# Mutating a minibinder against an IrrE N-terminal-like domain-containing protein

Bacterial target: MPNREYIQNVANKLIKKFDTRDPFQLCQAIGVEVFYADLGNLKGMYKYLKKNRFAVINENLDPFTKTLVCAHELGHDILHQNLARKVCLQEFILYDMKSRPEYEANLFASEILLPDDIILNLARDGYDIEQISKELCTDINLIALKVSSMNTRGYRFDNTIDAKCNFLK

Starting binder: MSPEEARKEIIEIFREVLEEAGEENKEELMKALKEMLEENPSIFPVLQKILKKIDEDDPEVLRDFGEFMLVLVYVYMEKKAQQ

Co-folded model of the target and the binder:
Amino acid sequence: MPNREYIQNVANKLIKKFDTRDPFQLCQAIGVEVFYADLGNLKGMYKYLKKNRFAVINENLDPFTKTLVCAHELGHDILHQNLARKVCLQEFILYDMKSRPEYEANLFASEILLPDDIILNLARDGYDIEQISKELCTDINLIALKVSSMNTRGYRFDNTIDAKCNFLK
Amino acid sequence: MSPEEARKEIIEIFREVLEEAGEENKEELMKALKEMLEENPSIFPVLQKILKKIDEDDPEVLRDFGEFMLVLVYVYMEKKAQQ
Repeated sequence: MPNREYIQNVANKLIKKFDTRDPFQLCQAIGVEVFYADLGNLKGMYKYLKKNRFAVINENLDPFTKTLVCAHELGHDILHQNLARKVCLQEFILYDMKSRPEYEANLFASEILLPDDIILNLARDGYDIEQISKELCTDINLIALKVSSMNTRGYRFDNTIDAKCNFLK
Repeated sequence: MSPEEARKEIIEIFREVLEEAGEENKEELMKALKEMLEENPSIFPVLQKILKKIDEDDPEVLRDFGEFMLVLVYVYMEKKAQQ
């Protein structure tokens, strides 16, 4: 898909410009204000209020999940500002792939958080996706998205996930 | 703006947005907002900071802020229903 290459390119440009993959630092650098609150079952929210861009992250999430949600909301700021002008973007389910904007934000988060070379080195050492997930202490769904993106760019990972896109329910 | 003034403003903005939208459940939603602000102390500081940054004279911004609050109110109501 042309959007996969575009998403990778914008993520890489952002990382290079600010010399970090930390989505909290990236939000600060581009002017997205990040708040924390008890959001019950909601993982996060993103809203554009004219010149003010806000992400709210559920304060009850563990640190990795907060980082993932932050990267996901940053993806909405980069890719979906026009949509966010009309509606508040809400994340009830991690790795929700039911809509194109949610898939794109998840893919963006995978590109921000997971360097190609780290994945490639582990795969060359014989690690499968489950082993990479454990080694990096990172959710297998995020690894699967990253690997799927890398395969569209000519890599040949042994990836059984391309048969199913419903592991994200 | 004091916290008391911000709270009153937040409640009034929400009321006006619900009235403009013609919400059938206005009184239930207003009650839920007030309960949410009392029972979830993490929310008010977020709303207060946002209120301080937005242009309160812009009807589109007020409508969008009200809709943002509505999402939070529905999240609160859903949490209460599960308890």

All structures and binding changes here are computational predictions, not measurements.

## I50Q+I54V+E67L

With I50Q+I54V+E67L, predicted binding drops sharply. Binder I50, in helix 3, rests against target F35 and F54, while I54 and E67 only graze the target. The candidate has no reliable bound structure. Polar glutamine may suit that aromatic patch poorly, but no mutation is tested alone.

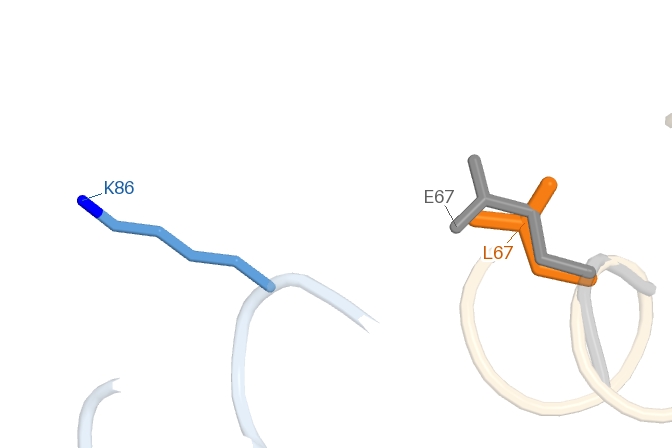
E67L overlaid on the earlier pose near target K86, with the old side chain gray, the new one orange and target residues blue. These views use one predicted model apiece and draw its polar contacts as dashes; the description keeps to bonds found in a majority of the models.

## F68Y

For F68Y, the prediction is much worse binding. Binder F68, in helix 4, lies against target M45, K47, V56 and C88. With tyrosine, no dependable pose emerges, suggesting that this largely nonpolar site cannot accommodate the added hydroxyl.

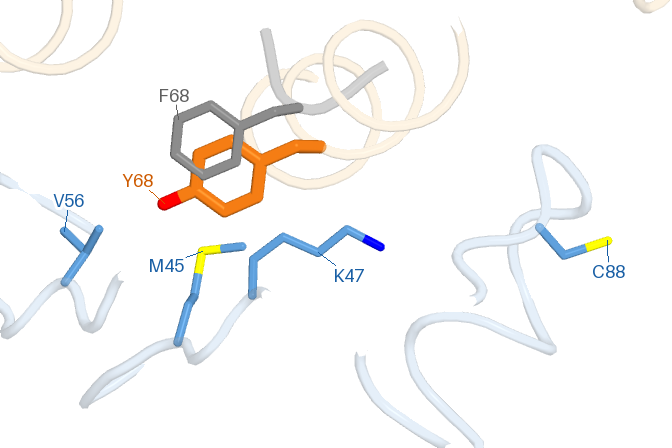
F68Y with target M45, K47, V56 and C88.

## K49P

K49P likely makes a far poorer binder than the working design. Both side chains touch target F35, so contacts do not explain the loss. Proline lacks a backbone amide hydrogen and may disrupt helix 3.

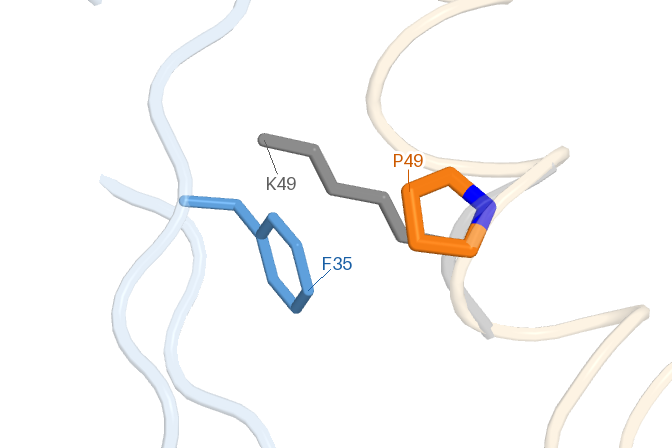
K49P beside target F35.

## F68V

Next comes F68V, predicted to enhance binding. Valine keeps target M45 and K47, gives up V56 and C88, and reaches F54. Binder D64 also gains a salt bridge to target K47. A compact nonpolar side chain may let the surfaces fit together better. This candidate becomes the working design.

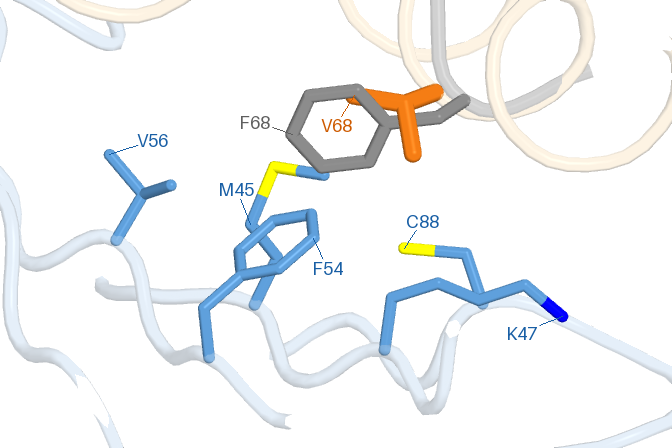
F68V among target M45, K47, F54, V56 and C88.

## V71A

The modelled outcome of V71A is a loss of binding. In helix 4, binder V71 meets target M45, C88 and Q90, whereas alanine merely brushes Q90. It is probably too short to fill the space.

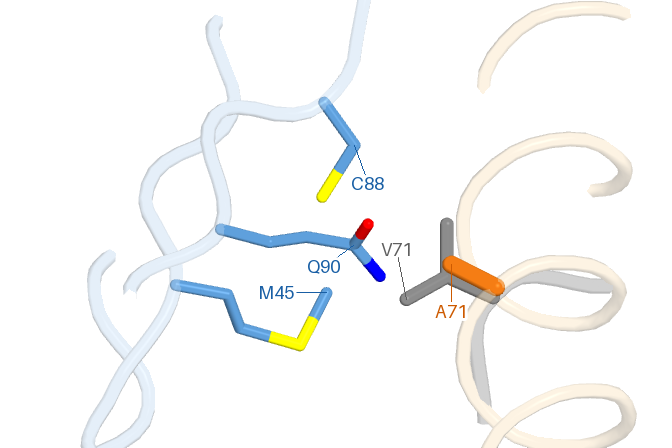
V71A with target M45, C88 and Q90.

## S42N+V46T+E78R

If S42N+V46T+E78R is made, binding is expected to be much poorer. Binder loop residue S42 touches target A37 and hydrogen-bonds to the D38 backbone. Binder V46 covers target F35, and E78 has no lasting partner. The candidate cannot be placed reliably; a crowded loop or a hydroxyl against the aromatic ring could contribute.

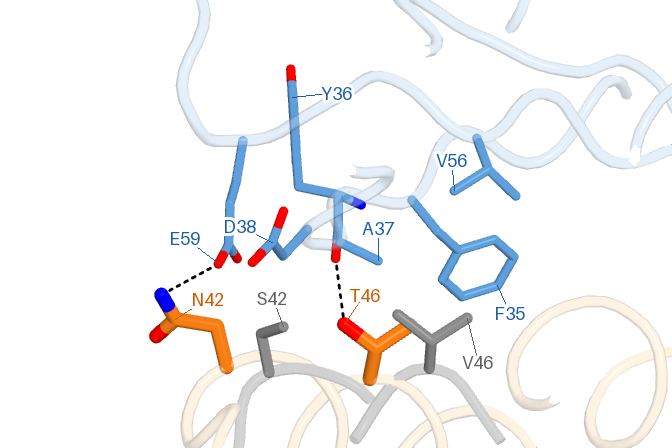
S42N and V46T near target F35, A37 and D38.

## S42D+F65A+E67D

With S42D+F65A+E67D, predicted binding falls steeply. In the working design, binder E67 forms a salt bridge with target K47, touches V87 and C88, and hydrogen-bonds to the C88 backbone. Binder F65 only skims target L49. No trustworthy pose remains. Aspartate may be too short at 67, or repelled by target D38 at 42.

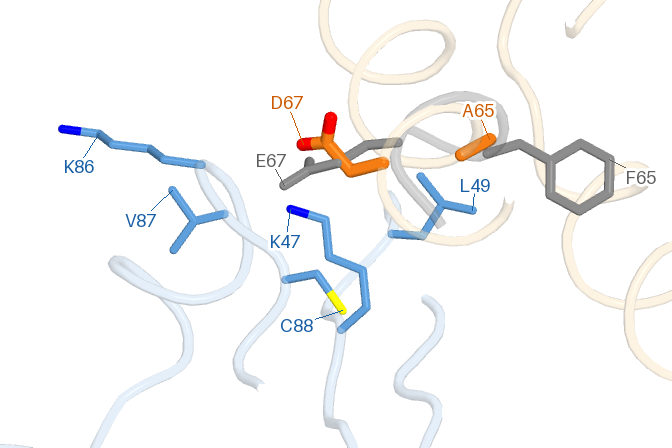
E67D and F65A near target K47, L49, V87 and C88.

## N40H

For N40H, the computed verdict is worse binding. Histidine keeps this binder loop's hydrogen bond to the target D38 backbone and adds contact with that residue, but binder V75 loses target F92. The ring may shift how the binder sits.

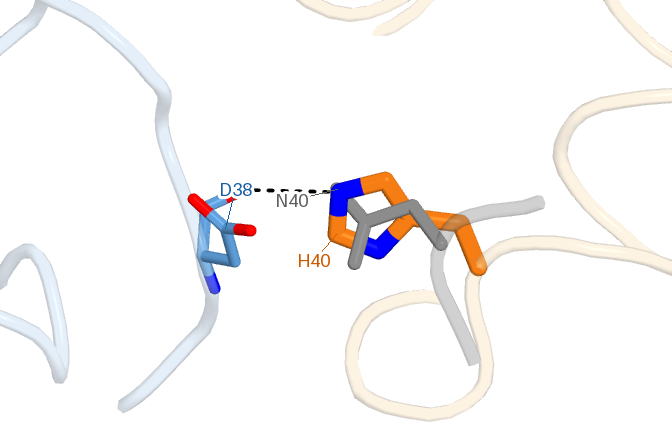
N40H beside target D38.

## V46L+I50F+K53V

V46L+I50F+K53V likely binds far more weakly than the working design. L46 keeps target F35 and adds V56, while F50 trades target F35 for L49. V53 abandons lysine's salt bridge with target E33 for L49, N52 and F54. Binder D58 also loses its salt bridge to target K50. The new nonpolar contacts apparently cannot repay those losses.

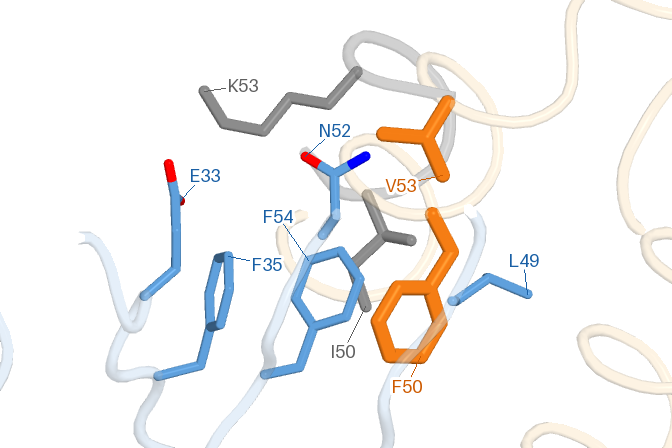
K53V and I50F with target E33, F35, L49, N52 and F54.

## N40I

Now consider N40I, predicted to reduce binding. Isoleucine touches target D38 but loses the backbone hydrogen bond. Binder S42 gains a hydrogen bond to target E59, while binder V71 loses target C88. Since histidine keeps the D38 bond and also fares worse, asparagine's size and shape probably matter too.

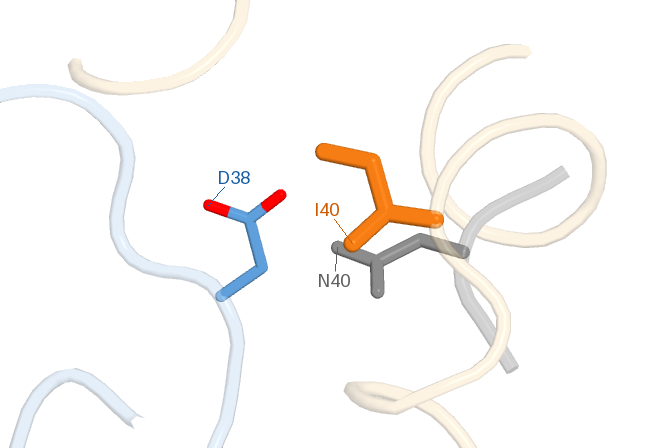
N40I beside target D38.

## N40Y+K53Y+V71L

The expected outcome of N40Y+K53Y+V71L is a large loss of binding. Y40 loses the hydrogen bond to target D38, Y53 leaves target E33 for N52, and L71 retains only target M45. Binder D64 and E67 also lose their salt bridges to target K47. Together, the larger side chains may unseat the binder.

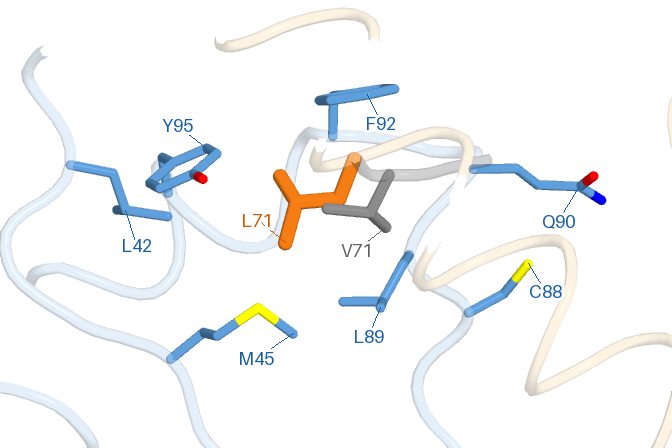
V71L near target M45, C88 and Q90.

## S42V+K49D+E67R

With S42V+K49D+E67R in place, binding is likely to be far poorer, and no credible complex emerges. Valine removes the hydroxyl near target D38, aspartate brings negative charge beside target F35, and arginine puts positive charge by target K47. Any of these could be responsible.

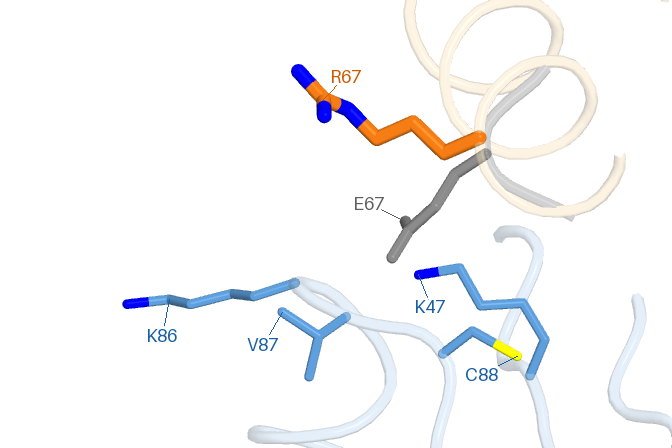
E67R overlaid on the earlier pose near target K47, K86, V87 and C88.

## K53I

With K53I, predicted binding goes down. Isoleucine leaves target E33 for L49 and N52. Binder K49 takes over the salt bridge, but binder I50 loses target F35, and V68 loses target K47 and F54. Lysine at 53 may therefore help align the nonpolar contacts. V68 remains the only mutation carried forward.

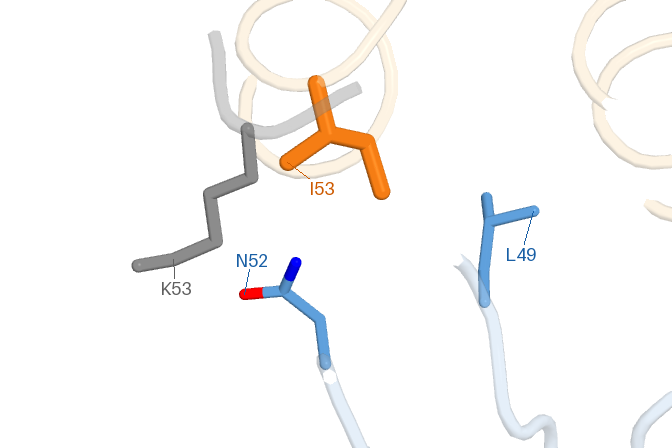
K53I near target L49 and N52, with the old binder overlaid on the new pose.

## V61M+L72R+V75T

For V61M+L72R+V75T, the prediction is much worse binding. Along binder helix 4, V61 touches target K50, L72 meets target M45, and V75 sits against target L42 and F92. The candidate's placement is unreliable. Bringing a charge and a hydroxyl onto nonpolar surface is a plausible cause.

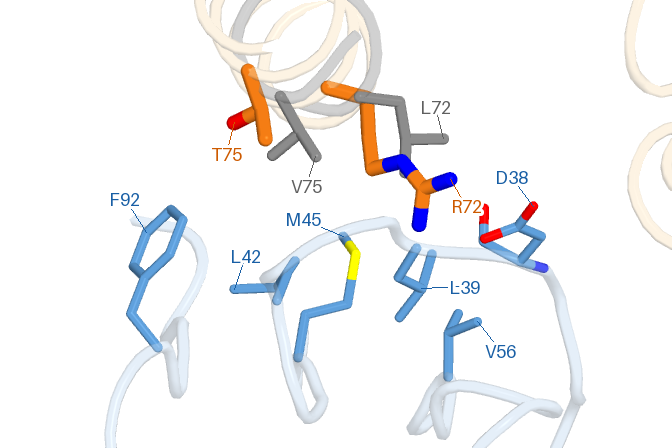
V75T and L72R overlaid on the earlier pose near target L42, M45 and F92.

## V61N+E67V+V68M

V61N+E67V+V68M is likely a much poorer binder than the working design. N61 makes only glancing contact with target L49 and K50. V67 exchanges glutamate's polar bonds for target L89 and F92, and M68 keeps only target M45. Binder D64 loses its salt bridge as well, so leaving target K47 unpaired may be part of the cost.

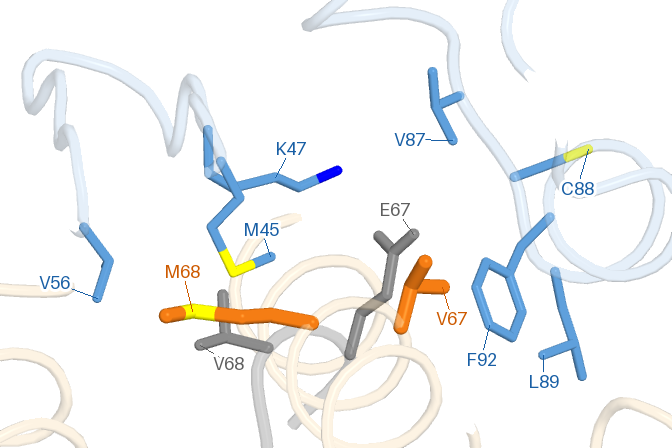
E67V and V68M near target M45, K47, L89 and F92.

## S42T+D64G+E67Q

Turning to S42T+D64G+E67Q, the prediction is enhanced binding. T42 keeps target A37 and the D38 backbone hydrogen bond, and adds E59. G64 gives up the salt bridge to target K47, but Q67 hydrogen-bonds to K47, replacing glutamate's salt bridge, and to the target K86 backbone. Binder E60 gains salt bridges with target K50 and R85.

Neutral hydrogen bonding thus seems sufficient at target K47 in this arrangement. No mutation can be credited individually, and all three enter the working design.

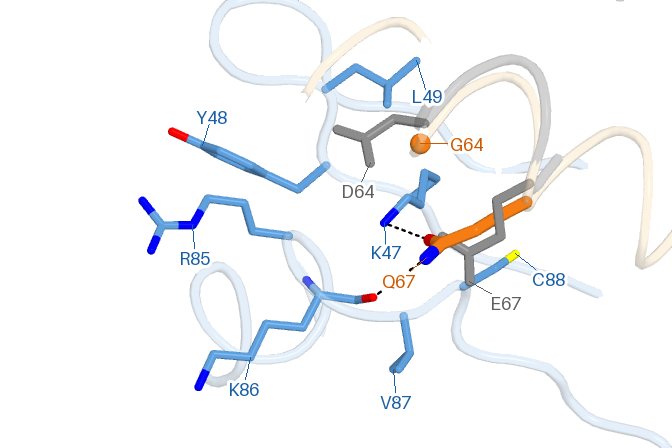
E67Q and D64G near target K47, L49, R85 and K86.

## K79Q

The computed outcome of K79Q is no real change in binding. Late in binder helix 4, glutamine trades lysine's salt bridge with target D38 for contact with target G40. The bridge may contribute little, or the new contact may offset its loss. The working design keeps K79.

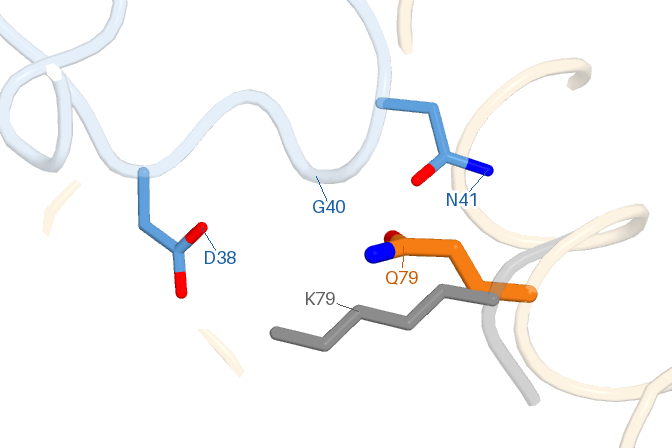
K79Q with target D38, G40 and N41.

## The resulting design

The best design carries S42T+D64G+E67Q+F68V. Its modelled interface is confident, and it is predicted to bind far better than the starting binder.

Final binder: MSPEEARKEIIEIFREVLEEAGEENKEELMKALKEMLEENPTIFPVLQKILKKIDEDDPEVLRGFGQVMLVLVYVYMEKKAQQ

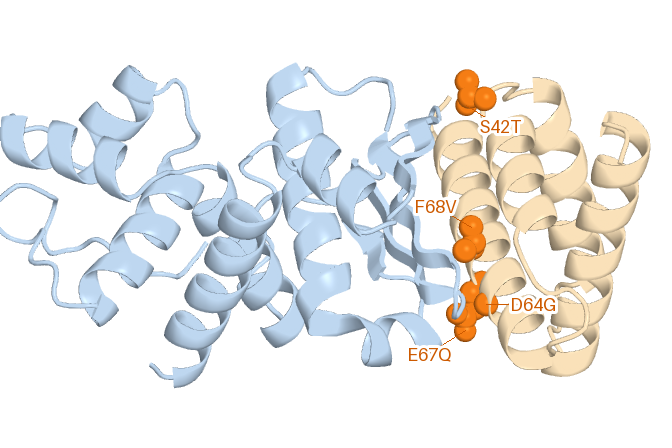
The final complex, with the target pale blue, the binder pale orange and side chains that differ from the start as orange spheres.

## What the target wants

The predictions favor a closely fitted nonpolar core. Binder V46 and I50 cover target F35, while V68, V71 and L72 surround target M45, and V75 meets target L42 and F92. Single mutations give the clearest evidence on size: valine is preferred to either aromatic residue tried at 68, and to alanine at 71.

Around that core, they favor specific polar partners. Binder N40 and T42 hydrogen-bond to the target D38 backbone, and binder K53 pairs with target E33. Binder D58 and E60 complement target K50, with E60 also reaching R85. Binder Q67, accompanied by G64, bonds to target K47 and the K86 backbone. The charge at binder position 79 appears optional.

The predictions disfavor proline at binder position 49, histidine or isoleucine at 40, and isoleucine at 53. Polar replacements at 46, 50, 72 and 75 also look risky, although that evidence comes only from combined mutations.